An arginine on a helix of the bacterial regulatory protein SphR offers a binder both a positive charge to pair with and a long stem to pack against. Around it lie small alanines, further basic residues and a loop. The binder here is a 70-residue minibinder.

Target sequence: MPSSVGPQSPGSALAATGGAGEVVAYTGPGWVAHRDLAVNPEQRVAAIAGQELVLTRTEFDLLATLMESKRRVRSKADLTLVLRGESYVTSYFVGEADKRAIEAHMTNLRRKLGDNPANPRYIETVRGVGYRLTAEHAA

Starting binder: QEEEDERKLEEALEMLEKYDKKFQQYPDFYGPGGSSKKLRKKYKKDFKEADRAAEEVDELLERIQRRRRQ

The two are predicted to dock like this:
């Protein structure tokens, strides 16, 4: 069995297991799910409907952060600090360029999720505040 | 030096915004699950360049932040 060193395709592992009888890919300890989207921060794997996504490091970190935060809104400043690995006490040092970068990364992430910002399935923009996961019952 | 990094950062951010508009015009852009493999093959160069620009933004921001801490 291939180790999970570097990006491995869990979809290939799913296909190799042959199926419907015991589908264990993208579930279990360490996995977080939202609709058909699943993320494992330790393995750094994300998948939609059993298909692995190809994300940049920053896109993955943003997605993982939102998945862990669920319905809590994460501001662009919060997300910037998460990417820096810094405490929340330094929000004064988050500038407009940092916030534009978050917007750009979120746009790229949504593109790779197939997430229409006008009718989002996964990531909701809370105008003037930030981002969060959609509700499970939203369309 | 700092002005150059900030100028490069502005250019990279503008590049990402241009790619965002370009991707939104693709006829198969919004679909369930984002058809990631097929879309990445069809528009391989654009995806690669957008990823590189995004990484450059991150590198420039890190460099600028490091400098401003001192």
């Amino acid at each position: 069995m291939p180790s999970s060193v570097g990006p491995q395709s869990p979809g290939s592992a799913l296909a190799a297991t042959g199926g419907a009888g015991e589908v264990v890919a993208y579930t279990g300890p360490g996995w977080v799910a939202h609709r058909d989207l699943a993320v494992n921060p330790e393995q750094r794997v994300a998948a939609i409907a059993g298909q692995e996504l190809v994300l940049t490091r920053t896109e993955f970190d943003l997605l993982a952060t939102l998945m862990e935060s669920k319905r809590r809104v994460r501001s662009k400043a919060d997300l910037t600090l998460v990417l820096r690995g810094e405490s929340y006490v330094t929000s004064y040092f988050v500038g407009e360029a940092d916030k534009r970068a978050i917007e750009a990364h979120m746009t790229n992430l949504r593109r790779k999720l197939g997430d229409n910002p006008a009718n989002p399935r996964y990531i909701e923009t809370v105008r003037g505040v930030g981002y969060r996961l959609t509700a499970e019952h939203a369309a | 030096q700092e002005e150059e990094d900030e100028r490069k950062l502005e250019e990279a951010l503008e590049m990402l915004e241009k790619y965002d508009k370009k991707f939104q015009q693709y006829p198969d852009f919004y679909g369930p699950g984002g058809s990631s493999k097929k879309l990445r093959k069809k528009y391989k160069k654009d995806f690669k360049e957008a990823d590189r620009a995004a990484e450059e933004v991150d590198e420039l921001l890190e460099r600028i932040q490091r400098r401003r801490r001192q």

All structures are modeled, so every effect on binding is a prediction, not a measurement. Each design mutates the baseline, the best binder so far, and replaces it only if it ranks higher.

What does L9I/Y30L/V57H do to the starting binder?

Prediction: The design is expected to be a much weaker binder. The binder's loop residue Y30 rests against the target's D115, N116 and P117, whereas leucine only grazes that loop. I9 loses a faint contact with A97, H57 brushes A101 and H105, and the pose shifts. Losing the aromatic ring may matter, but it is not tested alone.

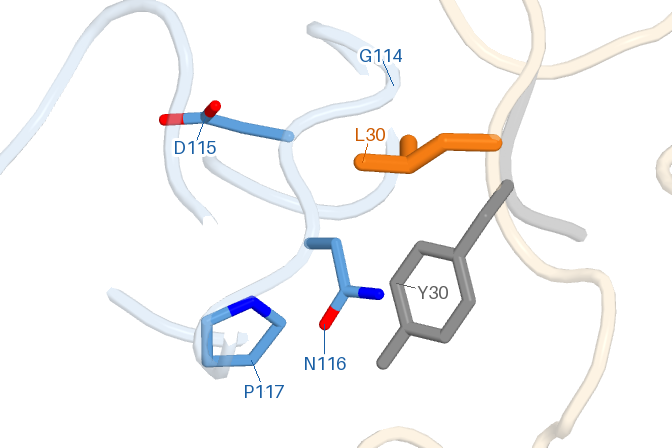
Y30L beside target residues G114, D115, N116 and P117, with the old side chain gray, the new one orange and the target's residues blue. Only one of the repeated predictions is pictured each time, with dashes for its possible hydrogen bonds; a bond that most other predictions lack is treated as absent in the text.

How does L16V/R40P/L61F fare?

Prediction: It is predicted to impair binding greatly. V16 still meets the target's A104, and F61 turns light contacts into packing against R84, A97, D98 and A101. P40 loses a slight touch on K112 and puts proline into the binder's second helix, a possible source of strain.

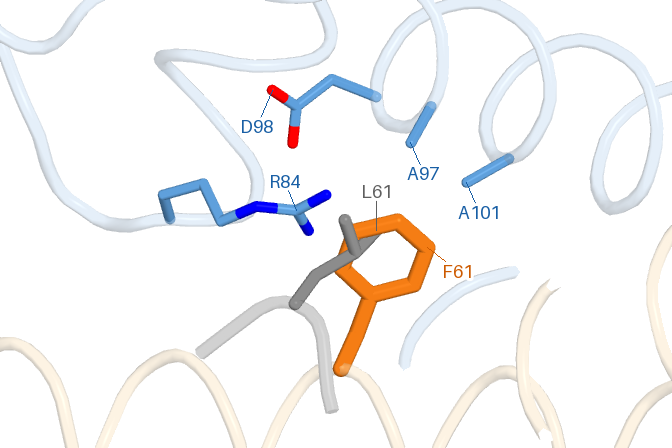
L61F with target residues R84, A97, D98 and A101.

What follows from L9K/F29Y?

Prediction: The predicted effect is strongly negative. Beforehand, the binder's L9 grazes the target's A97 and F29 lies against R111. Both replacements add polarity, but the mutant cannot be placed reliably, so contacts offer no explanation.

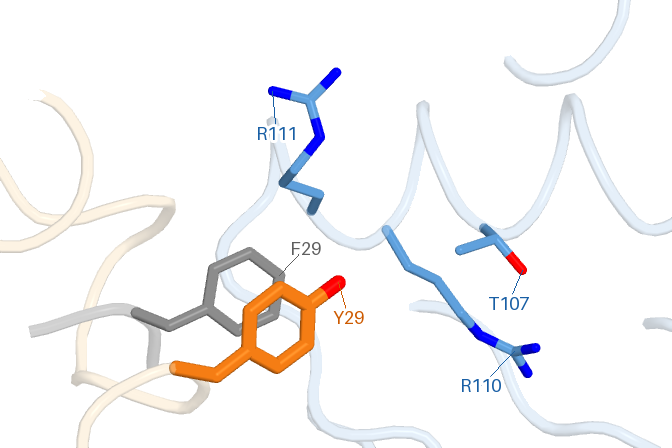
F29Y with target residues T107, R110 and R111.

What happens with L13V alone?

Prediction: It is far inferior by the score. Leucine on the binder's first helix covers the target's R100 and A101. Valine keeps R100 but trades A101 for A104, and the binder's E17 loses its salt bridge to R100. The shorter, branched side chain probably fits this surface less well.

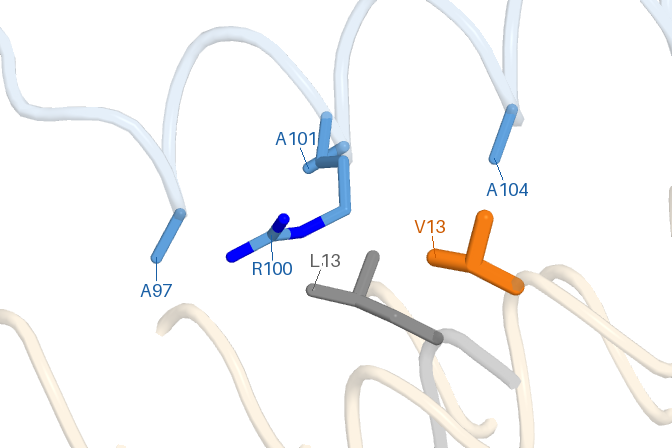
L13V with target residues A97, R100, A101 and A104.

What about G34V, in the binder's loop?

Prediction: It is predicted to be harmless, and the baseline stays. Glycine only skims the target's L113 and valine makes no lasting contact, so little seems to be at stake.

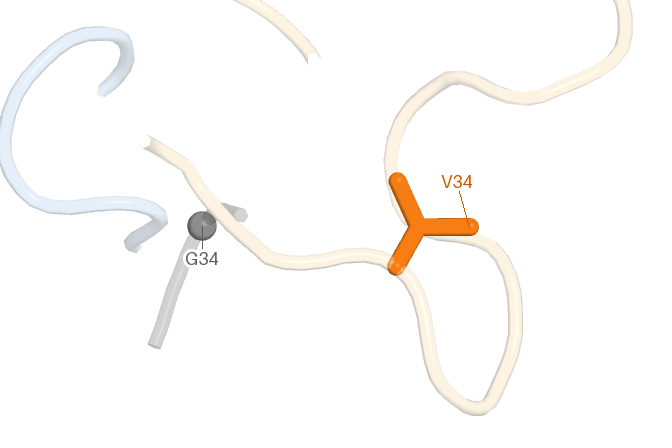
G34V, with the old binder laid onto the new pose and no target residue close enough to draw.

How does Q65N, on the third helix, compare?

Prediction: The predicted effect is about neutral, leaving the baseline in place. Glutamine packs against and hydrogen-bonds to the target's R84, while the shorter asparagine bonds to D98. One polar contact may substitute for the other.

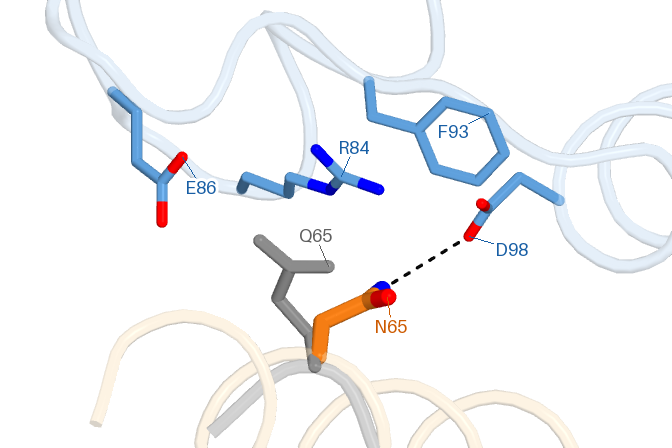
Q65N with target residues R84, E86, F93 and D98.

What does E14D/Q65H do?

Prediction: It is predicted to improve binding and becomes the baseline. E14 hardly reaches the target's R100, but D14 forms a salt bridge with it. H65 keeps the packing against R84, loses that hydrogen bond, and both packs against and bonds to E86. Either mutation could supply the gain.

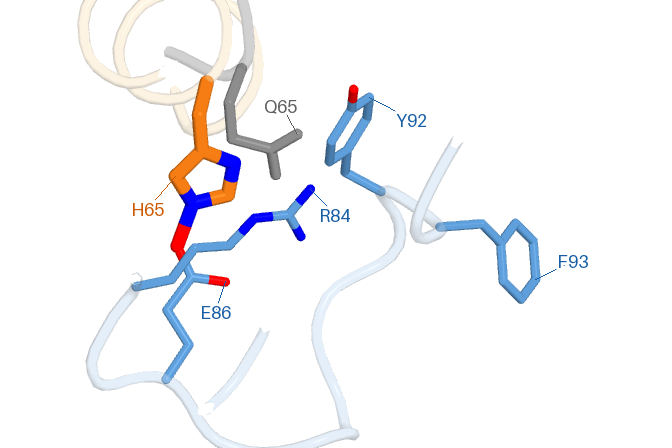
Q65H with target residues R84, E86, Y92 and F93.

Where does L9N/L13M/S35Q lead?

Prediction: A much weaker binder is expected. N9, like leucine, only brushes the target's A97. M13 keeps R100 and A101 but gives up the A97 packing that L13 has in this baseline. Q35 gains packing and a backbone hydrogen bond with K112, which serine lacked. Poorer nonpolar packing by the first helix may outweigh that addition.

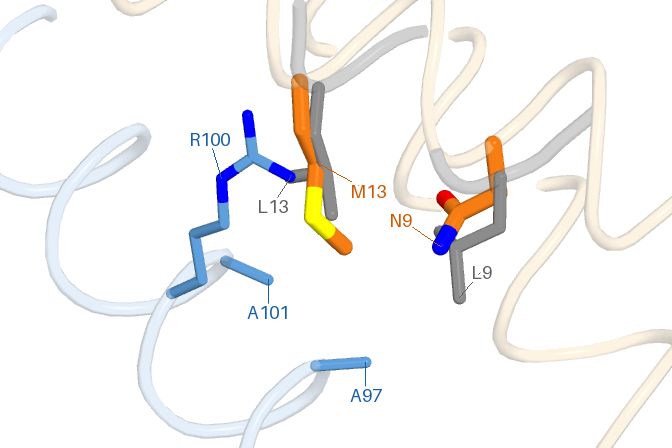
L13M and L9N with target residues A97, R100 and A101.

What is the effect of L16F/D20N/F23L?

Prediction: The predicted effect is positive, and all three mutations carry forward. Where L16 meets only the target's A104, F16 also spreads over T107 and N108. N20 keeps T107 but loses aspartate's salt bridge to R111, and L23 lets go of R111. The pose shifts, bringing the binder's Y30 against R110 and R111. A broad ring plausibly suits the surface around the small A104, though the credit cannot be divided.

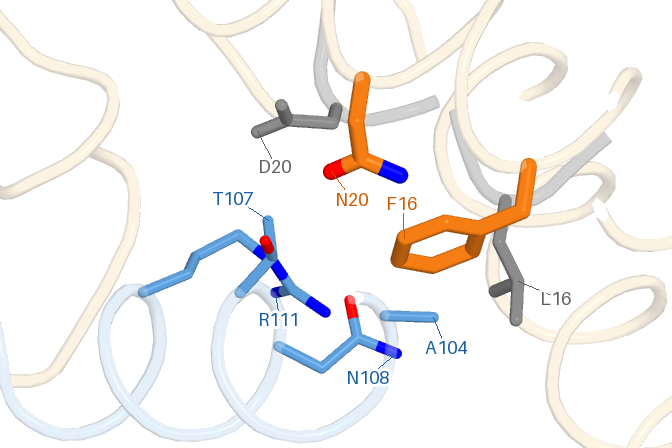
L16F and D20N with target residues A104, T107, N108 and R111.

How does G31T fare in the loop?

Prediction: Binding is expected to stay about the same, so it is not kept. Glycine grazes the target's G114, while T31 makes a backbone-to-backbone hydrogen bond with R111. The binder's F16 trades T107 for H105 and V57 leaves A101, so gains and losses may cancel.

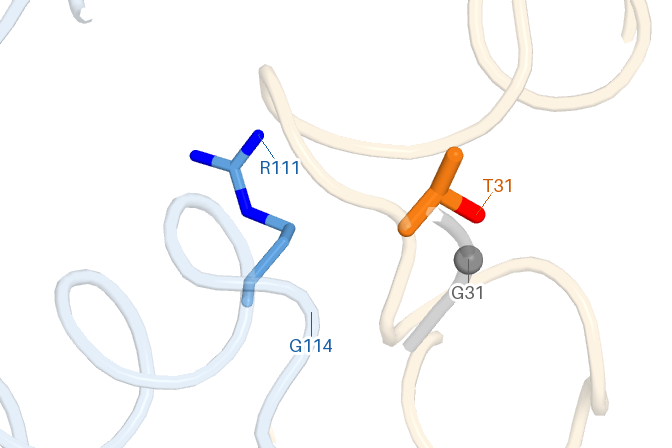
G31T with target residues R111 and G114.

What happens with Y30N/I64F?

Prediction: The pair is predicted to be harmful. Y30 lies against the target's R110, R111, D115, N116 and P117, and asparagine holds none of them steadily. F64 loses isoleucine's faint touch on Y92, and the pose shifts. As with Y30L, the likely cost is the missing ring, though again it is not isolated.

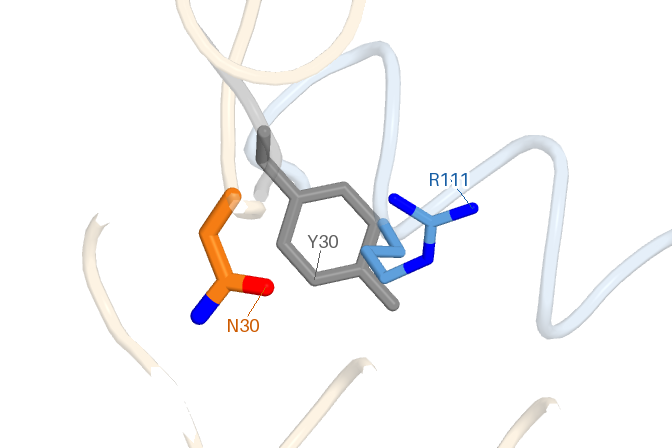
Y30N near target residue R111, with the old binder laid onto the new pose.

How does S35Y/A54T/R69N compare?

Prediction: It is inferior by the score. On the third helix, A54 barely reaches the target's H105 and N108, whereas T54 packs against A104 and H105 and hydrogen-bonds to N108. Y35 and N69 lose only slight contacts, with R111 and with E86 and T90 respectively, and the binder's N20 leaves T107. These contacts do not clearly explain the decline.

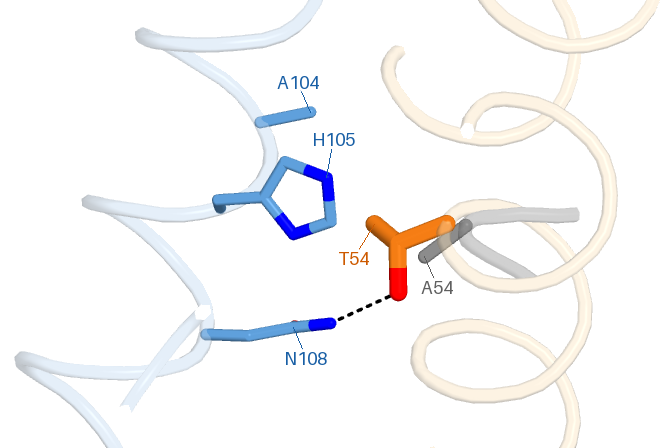
A54T with target residues A104, H105 and N108.

What does E17M/Q24M do to the first helix's contacts and to binding?

Prediction: The predicted effect on binding is strongly negative. M17 packs against the target's A104, shedding glutamate's like-charge approach to E103 but also its salt bridge to R100. Q24 only skims T107, while M24 settles on R111 and P117. The pose shifts and Y30 loses R110 and R111. The new packing probably cannot replace the lost charge pair and ring contacts.

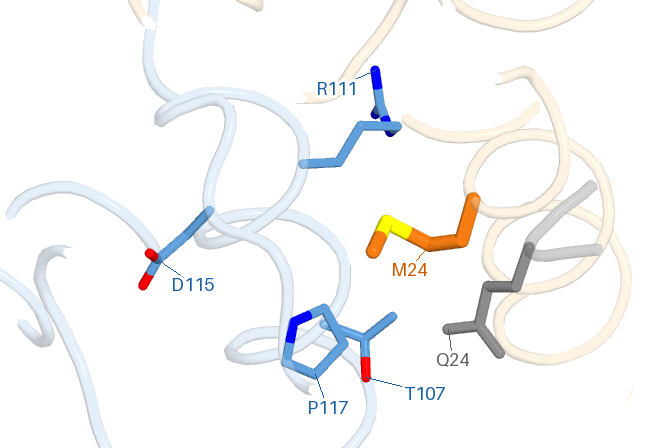
Q24M with target residues T107, R111, D115 and P117.

What about E10A?

Prediction: It is predicted to be harmless but is not adopted. The binder's E10 forms a salt bridge with the target's R100, which alanine scarcely contacts. With D14 and E17 also serving that arginine, E10 may be redundant.

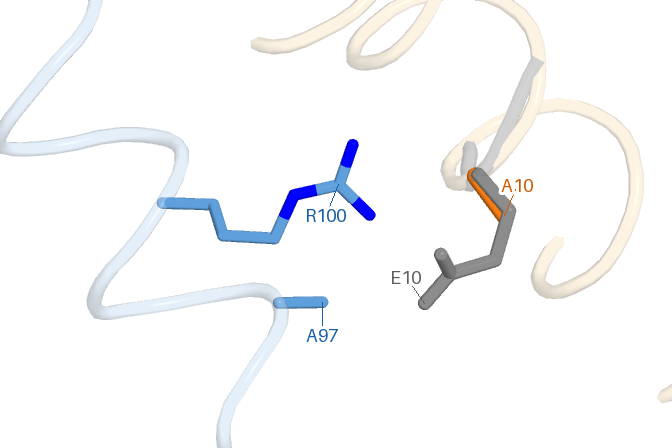
E10A with target residues A97 and R100.

What follows from L13Y/D58E/I64T?

Prediction: It is predicted to impair binding severely. Y13 keeps the target's R100 but exchanges leucine's packing against A97 and A101 for hydrogen bonds to their backbone, and the binder's D14 loses its salt bridge. E58 keeps aspartate's hydrogen bonds to T58 and H105 but not its packing on H105. T64 loses a faint Y92 contact. Tyrosine may be too bulky at position 13.

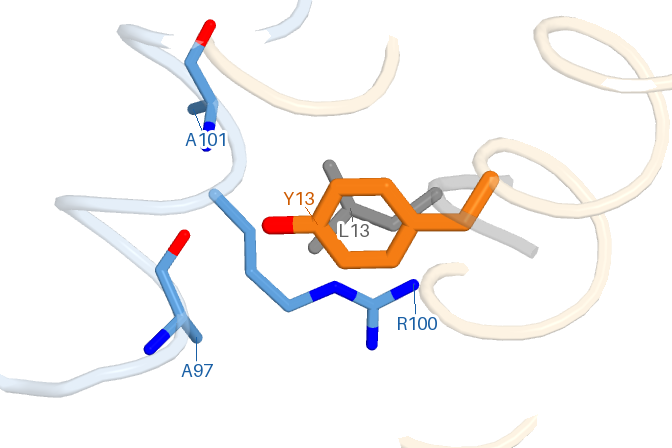
L13Y with target residues A97, R100 and A101.

How does A54L fare?

Prediction: It is expected to be a stronger binder and becomes the baseline. Alanine hardly reaches the target's H105 and N108, while leucine packs against both and against A104. This mutation acts alone and probably fills spare room, enough to offset L13 leaving A97 and N20 leaving T107.

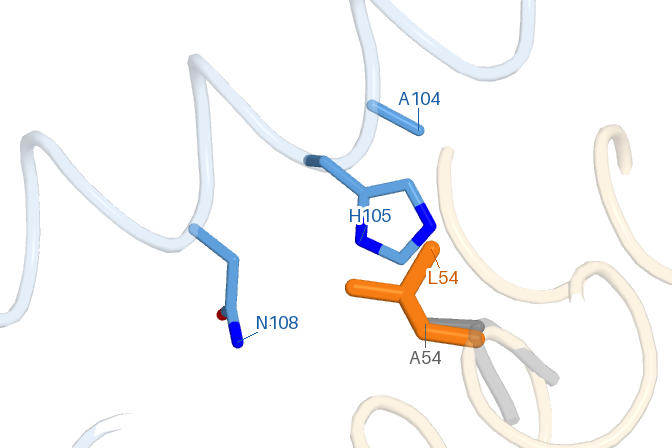
A54L with target residues A104, H105 and N108.

What happens with L13Y/L54M?

Prediction: The design is far inferior by the score. Y13 again bonds to the backbone of the target's A97 and A101, this time keeping the packing on R100 and A101. M54 retains A104 and H105 but loses N108. Both designs containing Y13 fall sharply, which casts suspicion on it without clearing methionine.

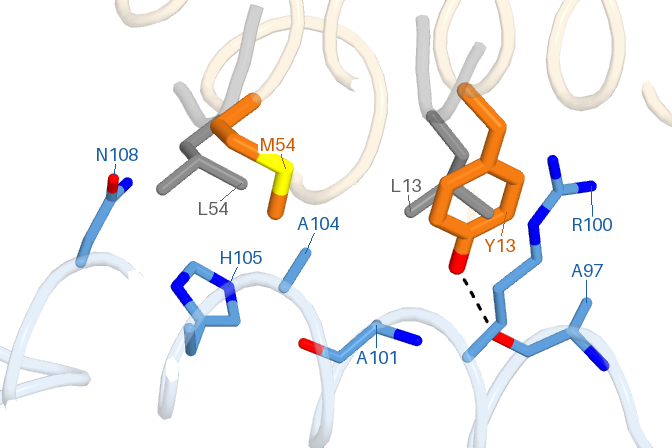
L13Y and L54M with target residues A97, R100, A101, A104, H105 and N108.

The best design overall carries E14D/L16F/D20N/F23L/A54L/Q65H. It is predicted to bind far better than the start, and its interface is modeled with confidence.

Final binder: QEEEDERKLEEALDMFEKYNKKLQQYPDFYGPGGSSKKLRKKYKKDFKEADRALEEVDELLERIHRRRRQ

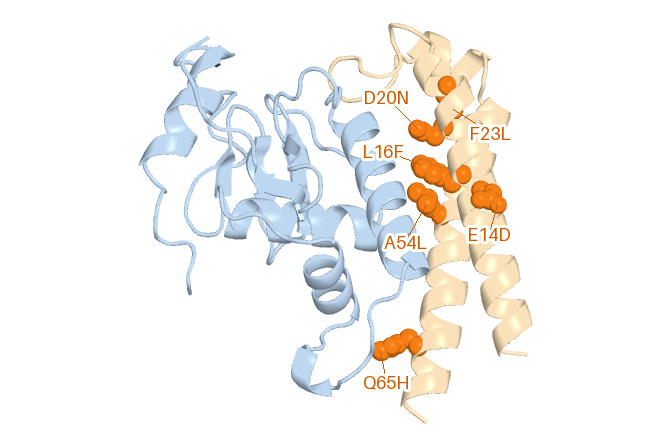
The final complex, with the target pale blue, the binder pale orange and side chains that differ from the start as orange spheres.

The predictions favor well-fitted nonpolar side chains along the target helix running from A97 to R111: binder L13 on R100 and A101, F16 on A104, T107 and N108, and L54 on A104, H105 and N108. Single mutations support the leucines, while F16 arrives with other changes.

Around this core, the favored binder pairs D14 and E17 with the target's R100, and D51 with R111. Aromatic F29, Y30 and F47 pack against R111, with Y30 also covering the loop from G114 to P117. Polar D58 hydrogen-bonds to T58 and H105, and H65 to E86.

The predictions argue against valine at binder position 13. Less directly, they disfavor tyrosine or methionine there, removing the Y30 ring or the E17 charge, and putting proline in a helix. E10, G31 and G34 tolerate the substitutions tried, and added contacts alone do not ensure better predicted binding.